# Design review: a nanobody against an ArsR family regulator

The target was an ArsR family transcriptional regulator from Streptomycetaceae, possibly a single domain of it: MSQEVLERLREASVPVFGNRYRAELMLALASADGRGVCLGDLAVARQVQASVYHAPMRALVEAGLARKLPRTVGERRRWYRRSDDDALWQCLADLLSRLAQAPVPMRVG

The starting binder was a nanobody (VHH): EVQLVESGGGLVQPGGSLRLSCAASGFFLSLHSMSWVRQAPGKGLEWVATIEAFTGTTDYVDSVQGRFTISRDNAKKSLYLQMNSLRAEDTAVYYCARIKEDLFGPPGAIDKRGQGTLVTVSS

Predicted starting complex, target first:
């Protein structure tokens, strides 16, 4: 995913989801296999501080769209996984894909 | 569980056509760049074609450009390779591959592939 696509998602994420980082966080959850998403690893890959993901991830967990995984012995990193509602997550994946592709309308003001 | 299952290989004469299919499960196909790679007998893996996540932009190795077409049907969770004007040098095991997503730099490494389907182009 290019930096241009990532910035497009961030710009759309504010009006659509109320948080600049929620769309890319949801995309990471939708794209993840098995173990899910580690916020620290995602932050490194996206060149942001991990703290930008704390509030939007907590909101997703509270909404039942994601869950925090139990820590295994020796694991200090926090892992999250999308909920098991595959039909819902297919809809979310399609939405996120369209937001990543969508031409940005010309804004006035 | 992520799975990729190729099908549609077979024996075909030079100049013929085949359509390869790849059934994808355990992930949302629309969110990933996907490739076909191939391995000729006694050779290493060769990249053949890629279709990018989101944009759907396609790219091909020079030797197949204009003869092969990669496509994707997200609703059927399937990836395809239409192969026309086949030549003996196209003989290989063909693999459907998912590309590791990377925000920066060149396309990522293969993070999952299927077991492959054999294409033999022979008289």
């Amino acid at each position: 995913m290019s930096q241009e696509v990532l910035e497009r998602l961030r710009e759309a994420s504010v009006p659509v989801f109320g948080n600049r980082y929620r769309a890319e966080l949801m995309l990471a959850l939708a794209s993840a296999d098995g173990r899910g998403v580690c916020l620290g690893d995602l932050a490194v890959a996206r060149q942001v501080q991990a703290s930008v993901y704390h509030a939007p991830m907590r909101a997703l967990v509270e909404a039942g769209l994601a869950r925090k995984l139990p820590r295994t012995v020796g694991e200090r990193r926090r892992w999250y996984r999308r909920s098991d509602d595959d039909a819902l997550w297919q809809c979310l994946a399609d939405l996120l894909s369209r937001l990543a592709q969508a031409p940005v309308p010309m804004r006035v003001g | 569980e992520v799975q990729l299952v190729e099908s549609g290989g077979g024996l075909v004469q030079p100049g013929g056509s085949l359509r390869l299919s790849c059934a994808a499960s355990g992930f949302f196909l629309s969110l990933h760049s996907m490739s076909w790679v191939r391995q000729a007998p006694g050779k290493g893996l060769e990249w053949v074609a890629t279709i990018e996540a989101f944009t759907g932009t396609t790219d091909y190795v020079d030797s197949v450009q204009g003869r092969f077409t990669i496509s994707r049907d997200n609703a059927k969770k399937s990836l395809y390779l239409q192969m026309n004007s086949l030549r003996a040098e196209d003989t290989a095991v063909y693999y459907c591959a998912r590309i590791k997503e990377d925000l920066f730099g060149p396309p990522g490494a293969i993070d999952k592939r299927g077991q492959g389907t054999l294409v033999t182009v022979s008289s």

The site included target helix residues Leu27, Ala30 and Ser31, the adjoining loop at Asp33, and a helical face from Asp86 to Ala100. Target Met1, Arg46, Arg82 and Gln101 also belonged to it. Numbering is sequential along each chain and follows no antibody scheme. All structures and binding effects were computed, not measured, and may be mistaken.

## 1. S30N

S30N increased predicted affinity over the starting design. In CDR1, serine had only grazed target Asp94 and Ser97, whereas asparagine hydrogen-bonded to target Gln90 and Asp94, probably because its amide reached farther. Elsewhere, binder Lys77 gained a salt bridge to target Asp86. This variant became the running best.

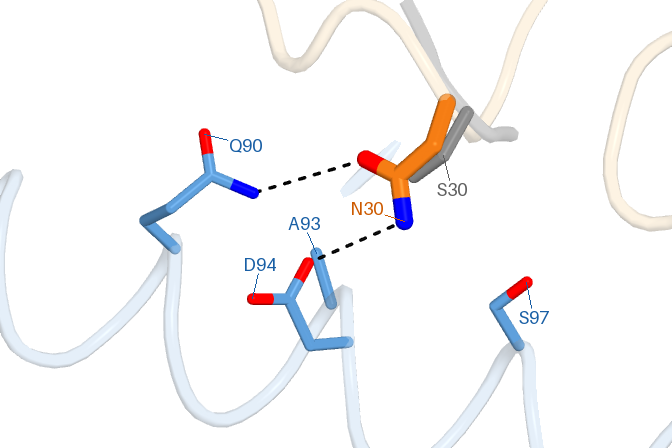
S30N is shown with the old side chain gray, the new one orange, and target Gln90, Ala93, Asp94 and Ser97 blue. Each close-up shows one of several predicted models, with close polar atoms joined by dashes; the text goes by what most predictions agree on, which may be fewer bonds.

## 2. T55S

With T55S, predicted affinity was essentially unchanged. Both side chains at this CDR2 position merely brushed target Gln101, suggesting that threonine's methyl group contributed little. The binder's hydrogen bond to target Gln90 and salt bridge to target Asp86 disappeared without evident cost. Thr55 stayed in the binder.

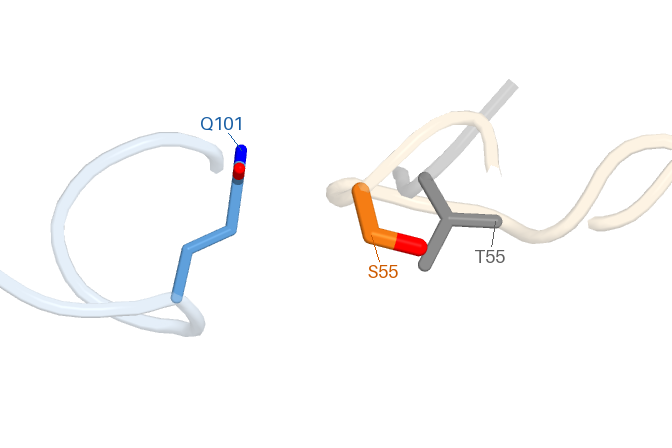
T55S is shown beside target Gln101.

## 3. F28I

F28I weakened the modelled interaction and was not kept. The CDR1 phenylalanine had rested against target Ala30, Arg82, Asp86, Trp89, Gln90 and Ala93, while isoleucine reached only Ala30, Trp89 and Ala93. A smaller, branched side chain apparently served the hydrophobic part of this patch but could not span it as a flat ring did.

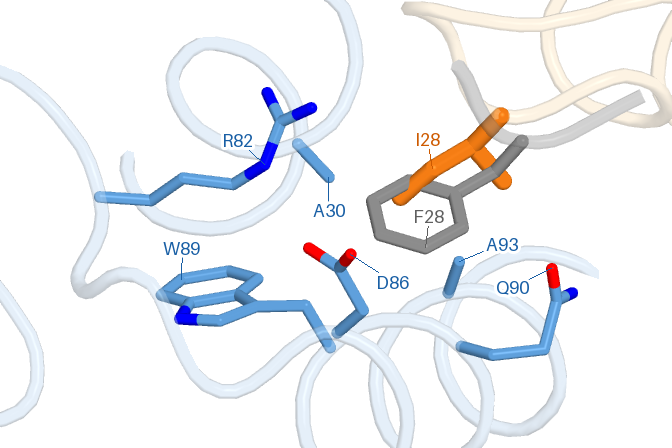
F28I appears among target Ala30, Arg82, Asp86, Trp89, Gln90 and Ala93.

## 4. F27K+L103N

F27K+L103N was predicted to destabilize the complex greatly. In CDR1, Lys27 formed a new salt bridge with target Asp86, and in CDR3, position 103 traded target Met1 for Ala45. However, binder Phe28 lost its contact with target Ala30. Disturbing that ring or replacing a hydrophobic leucine may have outweighed the new charge pair, and neither mutation was kept.

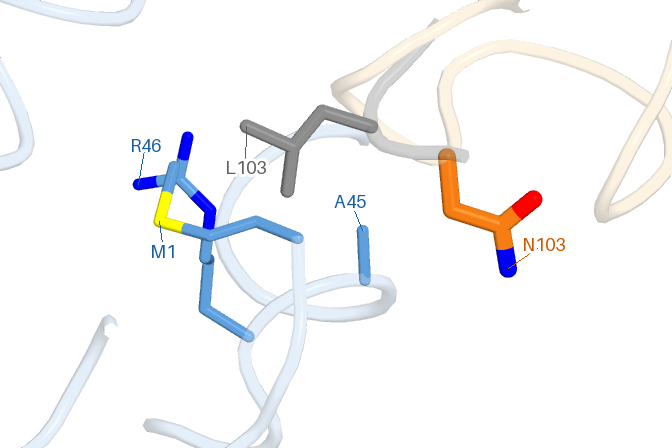
L103N is drawn with target Met1, Ala45 and Arg46.

## 5. F28W+F54N

Predicted affinity decreased sharply with F28W+F54N, and the pair was discarded. The binder could not be placed reliably, leaving no new contacts to interpret. In the running best, Phe54 of CDR2 lay against target Leu27 and Ser97. Making it small and polar while enlarging binder Phe28 may have disrupted both aromatic footholds.

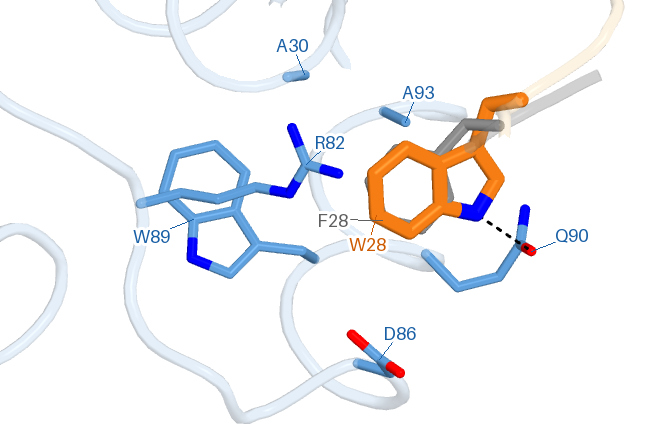
F28W is shown at the target patch around Ala30, Arg82 and Trp89.

## 6. F28T+D102K

F28T+D102K made the modelled interaction much weaker and was dropped. No dependable binding arrangement emerged. Threonine removed the broad CDR1 ring, while lysine reversed the charge of a CDR3 residue in faint contact with target Met1. A penalty for losing the ring would agree with F28I, but the charge reversal could also have contributed.

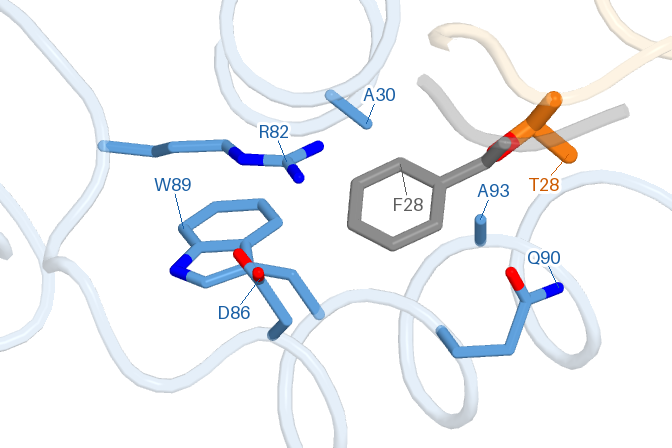
F28T appears near target Ala30, Arg82, Trp89 and Ala93.

## 7. F28W+L103V

The modelled interface deteriorated with F28W+L103V, so the running best stood. Tryptophan preserved most of phenylalanine's contacts and hydrogen-bonded to target Gln90, but binder Asn30 exchanged its bonds to target Gln90 and Asp94 for a bond to Ser97. Valine only skimmed target Met1, where leucine had packed. Either the bulkier ring or the shorter CDR3 side chain could have been responsible.

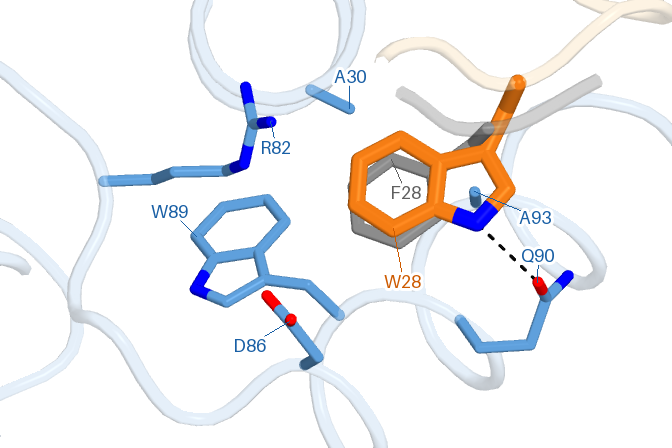
F28W is drawn with target residues including Ala30, Trp89 and Gln90.

## 8. F28T+F54H

F28T+F54H brought a large decrease in predicted affinity and was set aside. The binder's position was too uncertain to assign contacts. Both phenylalanines had covered partly hydrophobic surfaces, around target Trp89 and Leu27 respectively, and a small threonine and a more polar histidine ring plausibly matched those surfaces less well.

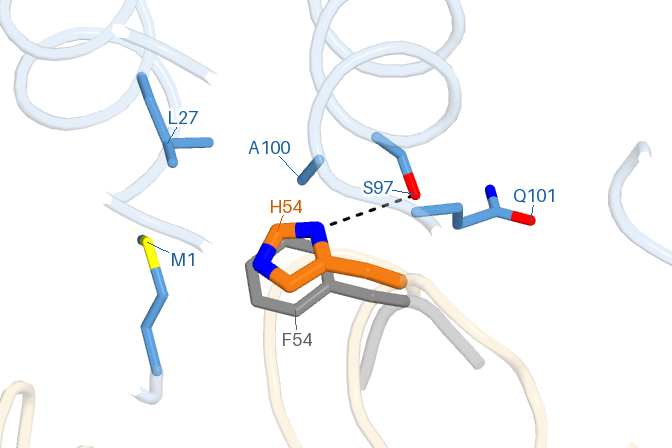
F54H is shown with target Met1, Leu27, Ser97, Ala100 and Gln101.

## 9. H32F+A53K

With H32F+A53K, the modelled interface improved. In CDR1, Phe32 settled against target Ser31, which histidine had scarcely reached, while Lys53 in CDR2 made a new, glancing contact with target Met1. Closer packing may explain the gain, although neither mutation was tested alone. The hydrogen bond to target Gln90 and salt bridge to target Asp86 were lost. Both mutations entered the running best.

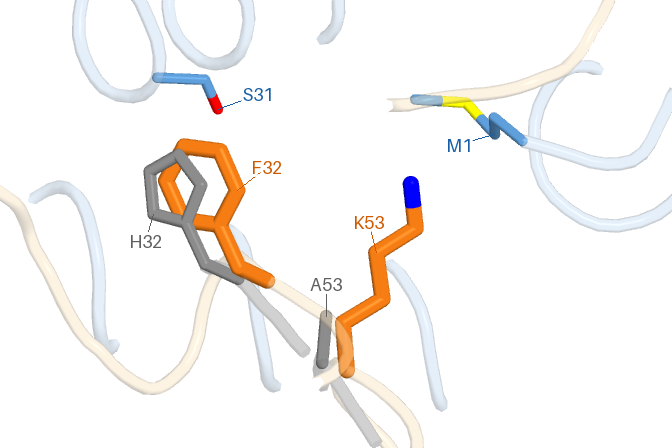
H32F+A53K appears with target Met1 and Ser31.

## 10. L31K+F54I

L31K+F54I was predicted to destabilize the complex severely and was not retained. It gave no trustworthy bound structure. Binder Leu31, in CDR1, had contacted target Leu27, Ala30 and Ala93, and binder Phe54 had covered target Val5, Leu27, Ser97 and Ala100. Introducing a charge into this largely nonpolar area while removing a ring was probably costly.

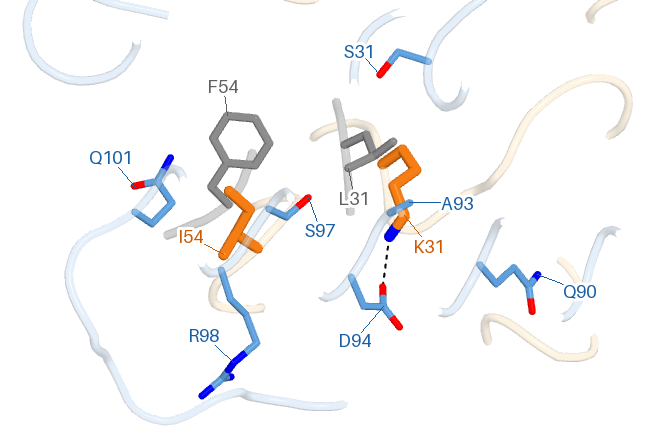
L31K+F54I is drawn with target residues including Ser31, Ala93, Ser97 and Gln101.

## 11. T57S

T57S left the modelled interaction about as strong as before. Neither threonine nor serine at this CDR2 position made lasting contact with the target, so there was apparently little to gain or lose. The running best kept Thr57.

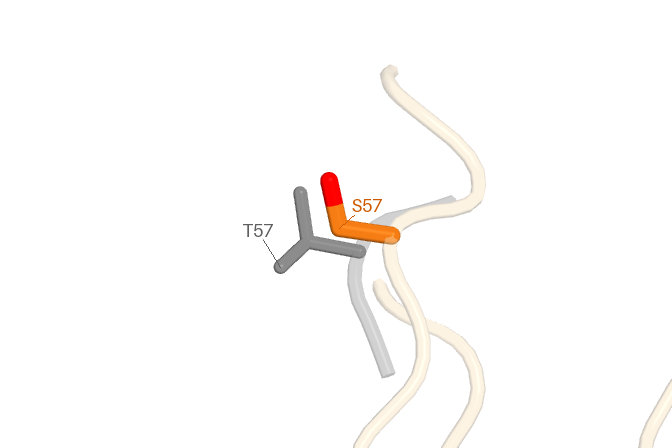
T57S is shown with no target residue close enough to draw.

## 12. S33D+K100R

Predicted affinity increased with S33D+K100R, and both mutations were carried forward. Neither binder position, 33 in CDR1 or 100 in CDR3, steadily contacted the target before or after. Nearby, however, binder Asp102 gained a hydrogen bond to the target Met1 backbone and a salt bridge to target Arg46. Binder Leu103 met target Leu42, while binder Phe104 left target Ala45. The pair may have acted indirectly by repositioning CDR3.

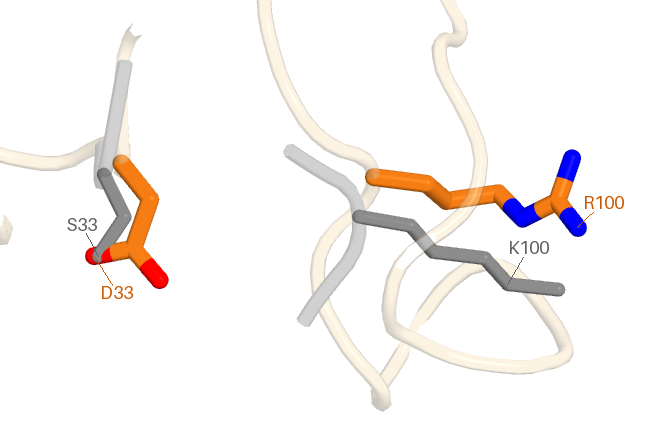
S33D+K100R appears with no target residue within drawing range.

## 13. E101S

E101S had no appreciable effect on predicted affinity and was not adopted. This CDR3 position lacked a regular target partner with either side chain. The loop lost its salt bridge to target Arg46 and packing against target Leu42, but binder Phe28, Asn30 and Phe54 gained interactions with target Asp86, Gln90 and Ser97, respectively. These shifts may have cancelled out.

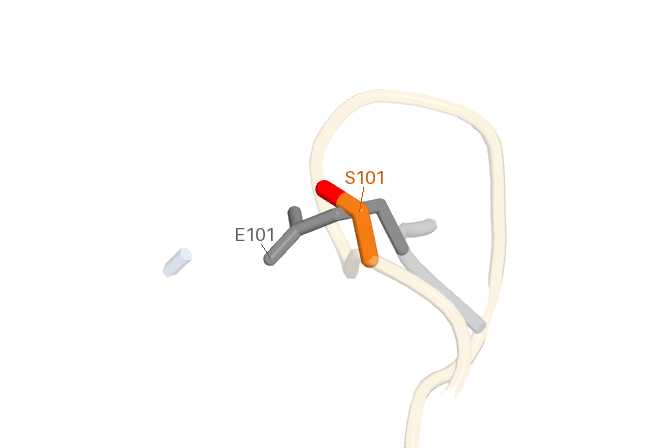
E101S is shown with no target residue near enough to include.

## 14. T55S

T55S, now made on the updated running best, left the modelled interface much the same. Serine, like threonine, only brushed target Gln101, and no other contacts changed. The methyl group thus seemed dispensable in both backgrounds, but removing it offered no benefit, and threonine remained.

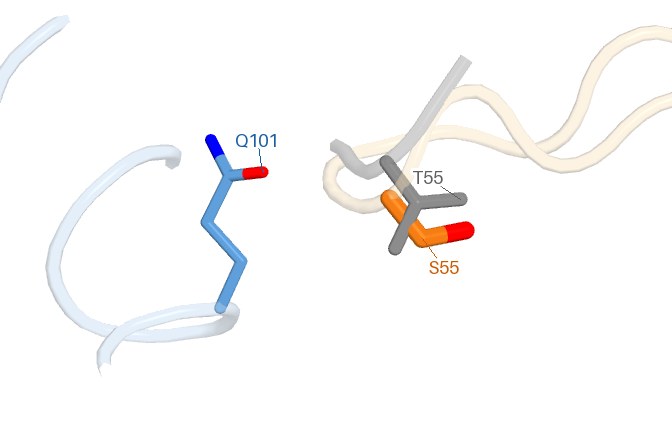
T55S is drawn next to target Gln101.

## 15. R98H+F104T

The modelled interaction got weaker with R98H+F104T, and neither mutation was kept. In CDR3, Arg98 had formed a salt bridge with target Asp33, and Phe104 had lain against target Ser31 and Ala32. Neither replacement held a target contact, and the loop's links to target Met1, Leu42 and Arg46 also went, suggesting a wider loosening of CDR3.

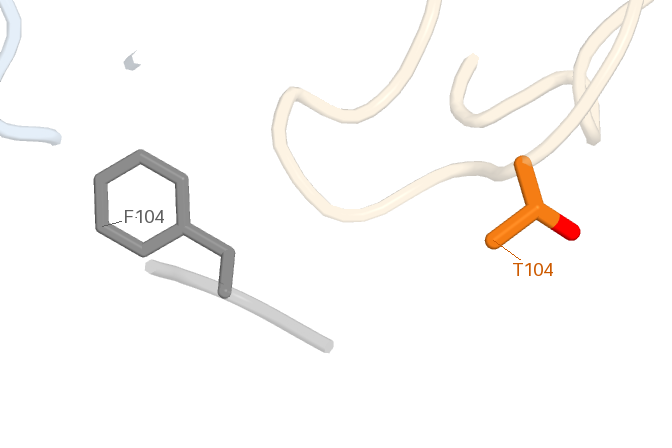
F104T is shown with the old binder laid onto the new pose and no target residue close enough to draw.

## 16. R98N

R98N decreased predicted affinity steeply, so arginine stayed. The shorter, neutral asparagine lost the salt bridge to target Asp33, and CDR3 also gave up contacts with target Ser31, Leu42 and Arg46. Polar contacts gained elsewhere did not compensate. This single mutation isolated the importance of binder Arg98, which probably both paired with the target's charge and helped position the loop.

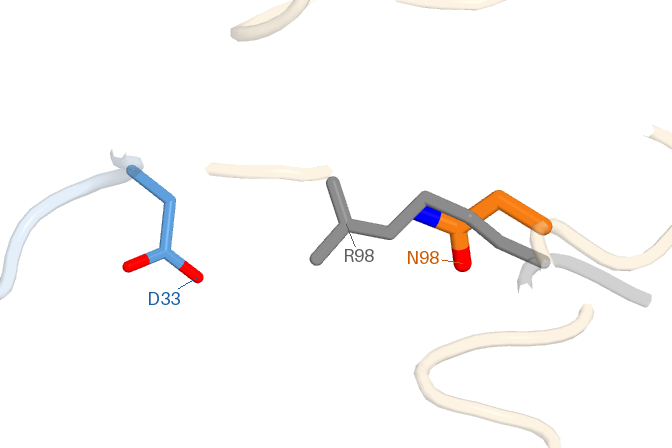
R98N appears beside target Asp33.

## 17. F28D+N30S

With F28D+N30S, the modelled interface deteriorated badly, and the pair was rejected. Of the patch that phenylalanine had covered, aspartate retained only target Ala93. Serine undid the earlier S30N mutation and lost the hydrogen bond to target Asp94. Given the single mutations at these positions, both changes probably hurt, with a small charged group poorly suited to replacing the ring.

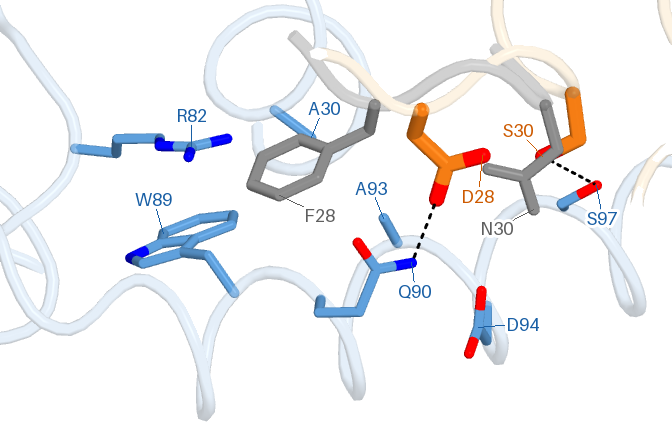
F28D+N30S is drawn with target residues including Ala30, Trp89, Ala93, Asp94 and Ser97.

## 18. F54L+D102Q

F54L+D102Q was predicted to destabilize the complex and was not carried forward. Leucine preserved much of the CDR2 packing and the backbone hydrogen bond to target Gln101, but no longer reached target Val5. Neutral glutamine lost aspartate's salt bridge to target Arg46 and its bond to the target Met1 backbone. Neighbouring CDR3 packing also lapsed, and the cost could not be assigned to either mutation.

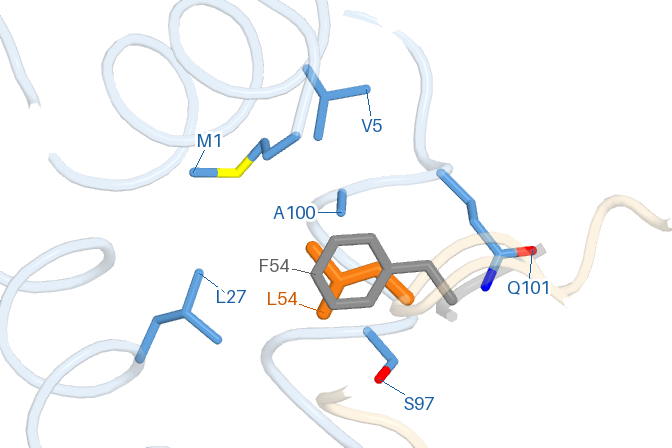
F54L is shown among target Met1, Val5, Leu27, Ser97, Ala100 and Gln101.

## 19. R98T+F104Y

R98T+F104Y made the modelled interaction far weaker, leaving the running best unchanged. Threonine lost the salt bridge to target Asp33, and tyrosine lay against target Asp41 instead of Ser31 and Ala32. Binder Asp102 also lost its polar contacts. The result resembled R98N, although a contribution from tyrosine could not be excluded.

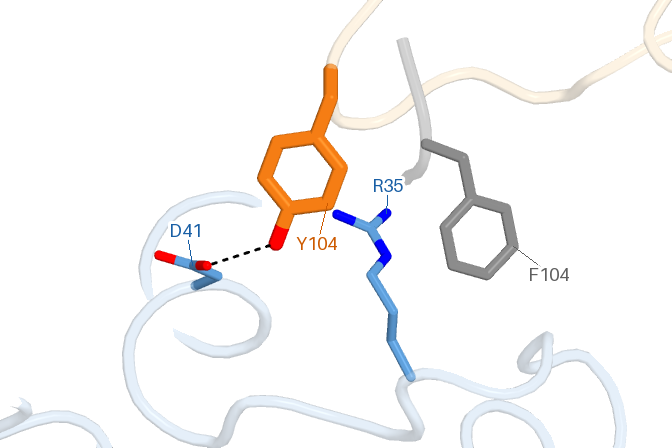
F104Y appears with target Arg35 and Asp41, with the old binder laid onto the new pose.

## The resulting design

The overall best came from variant 12 and carried S30N+H32F+S33D+A53K+K100R. Its predicted affinity was far higher than that of the starting design, and its interface was modelled with confidence.

Its sequence was: EVQLVESGGGLVQPGGSLRLSCAASGFFLNLFDMSWVRQAPGKGLEWVATIEKFTGTTDYVDSVQGRFTISRDNAKKSLYLQMNSLRAEDTAVYYCARIREDLFGPPGAIDKRGQGTLVTVSS

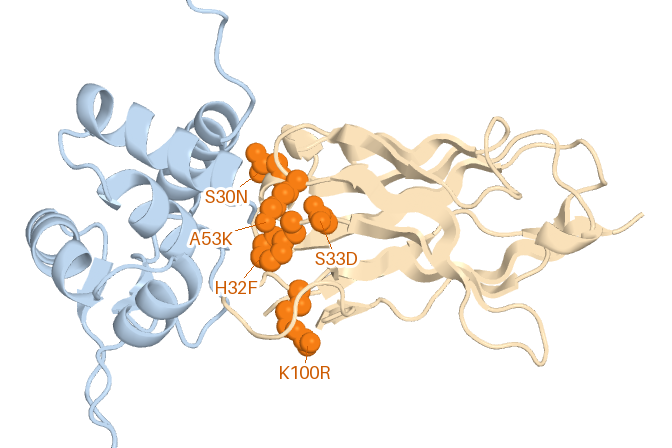
The whole final complex is shown with the target pale blue, the binder pale orange, and side chains that differ from the start as orange spheres.

## What the target wants from a binder

The predictions favored a hydrophobic centre built from binder Phe28, Leu31 and Phe54, covering the surface around target Leu27, Ala30, Trp89 and Ala93. Every variant that replaced one of them fared worse, though only Phe28 was changed alone. Around this centre, they favored an amide at binder position 30 to hydrogen-bond with target Asp94, and arginine at binder position 98 to pair with target Asp33.

Evidence from paired mutations was less direct. It supported phenylalanine at binder positions 32 and 104 near target Ser31, an acidic side chain at binder position 102 facing target Arg46, and binder Leu103 against target Ala28 and Leu42. Binder Asp33, Lys53 and Arg100 accompanied gains with little or no direct contact, while serine at binder positions 55, 57 and 101 made no clear difference.

The predictions argued against shrinking the central hydrophobic residues, making them polar, or removing binder Arg98. A salt bridge to target Asp86 or a hydrogen bond to target Gln90 appeared in several poorer variants, and neither was worth gaining at the expense of the central packing or the charge pair with target Asp33.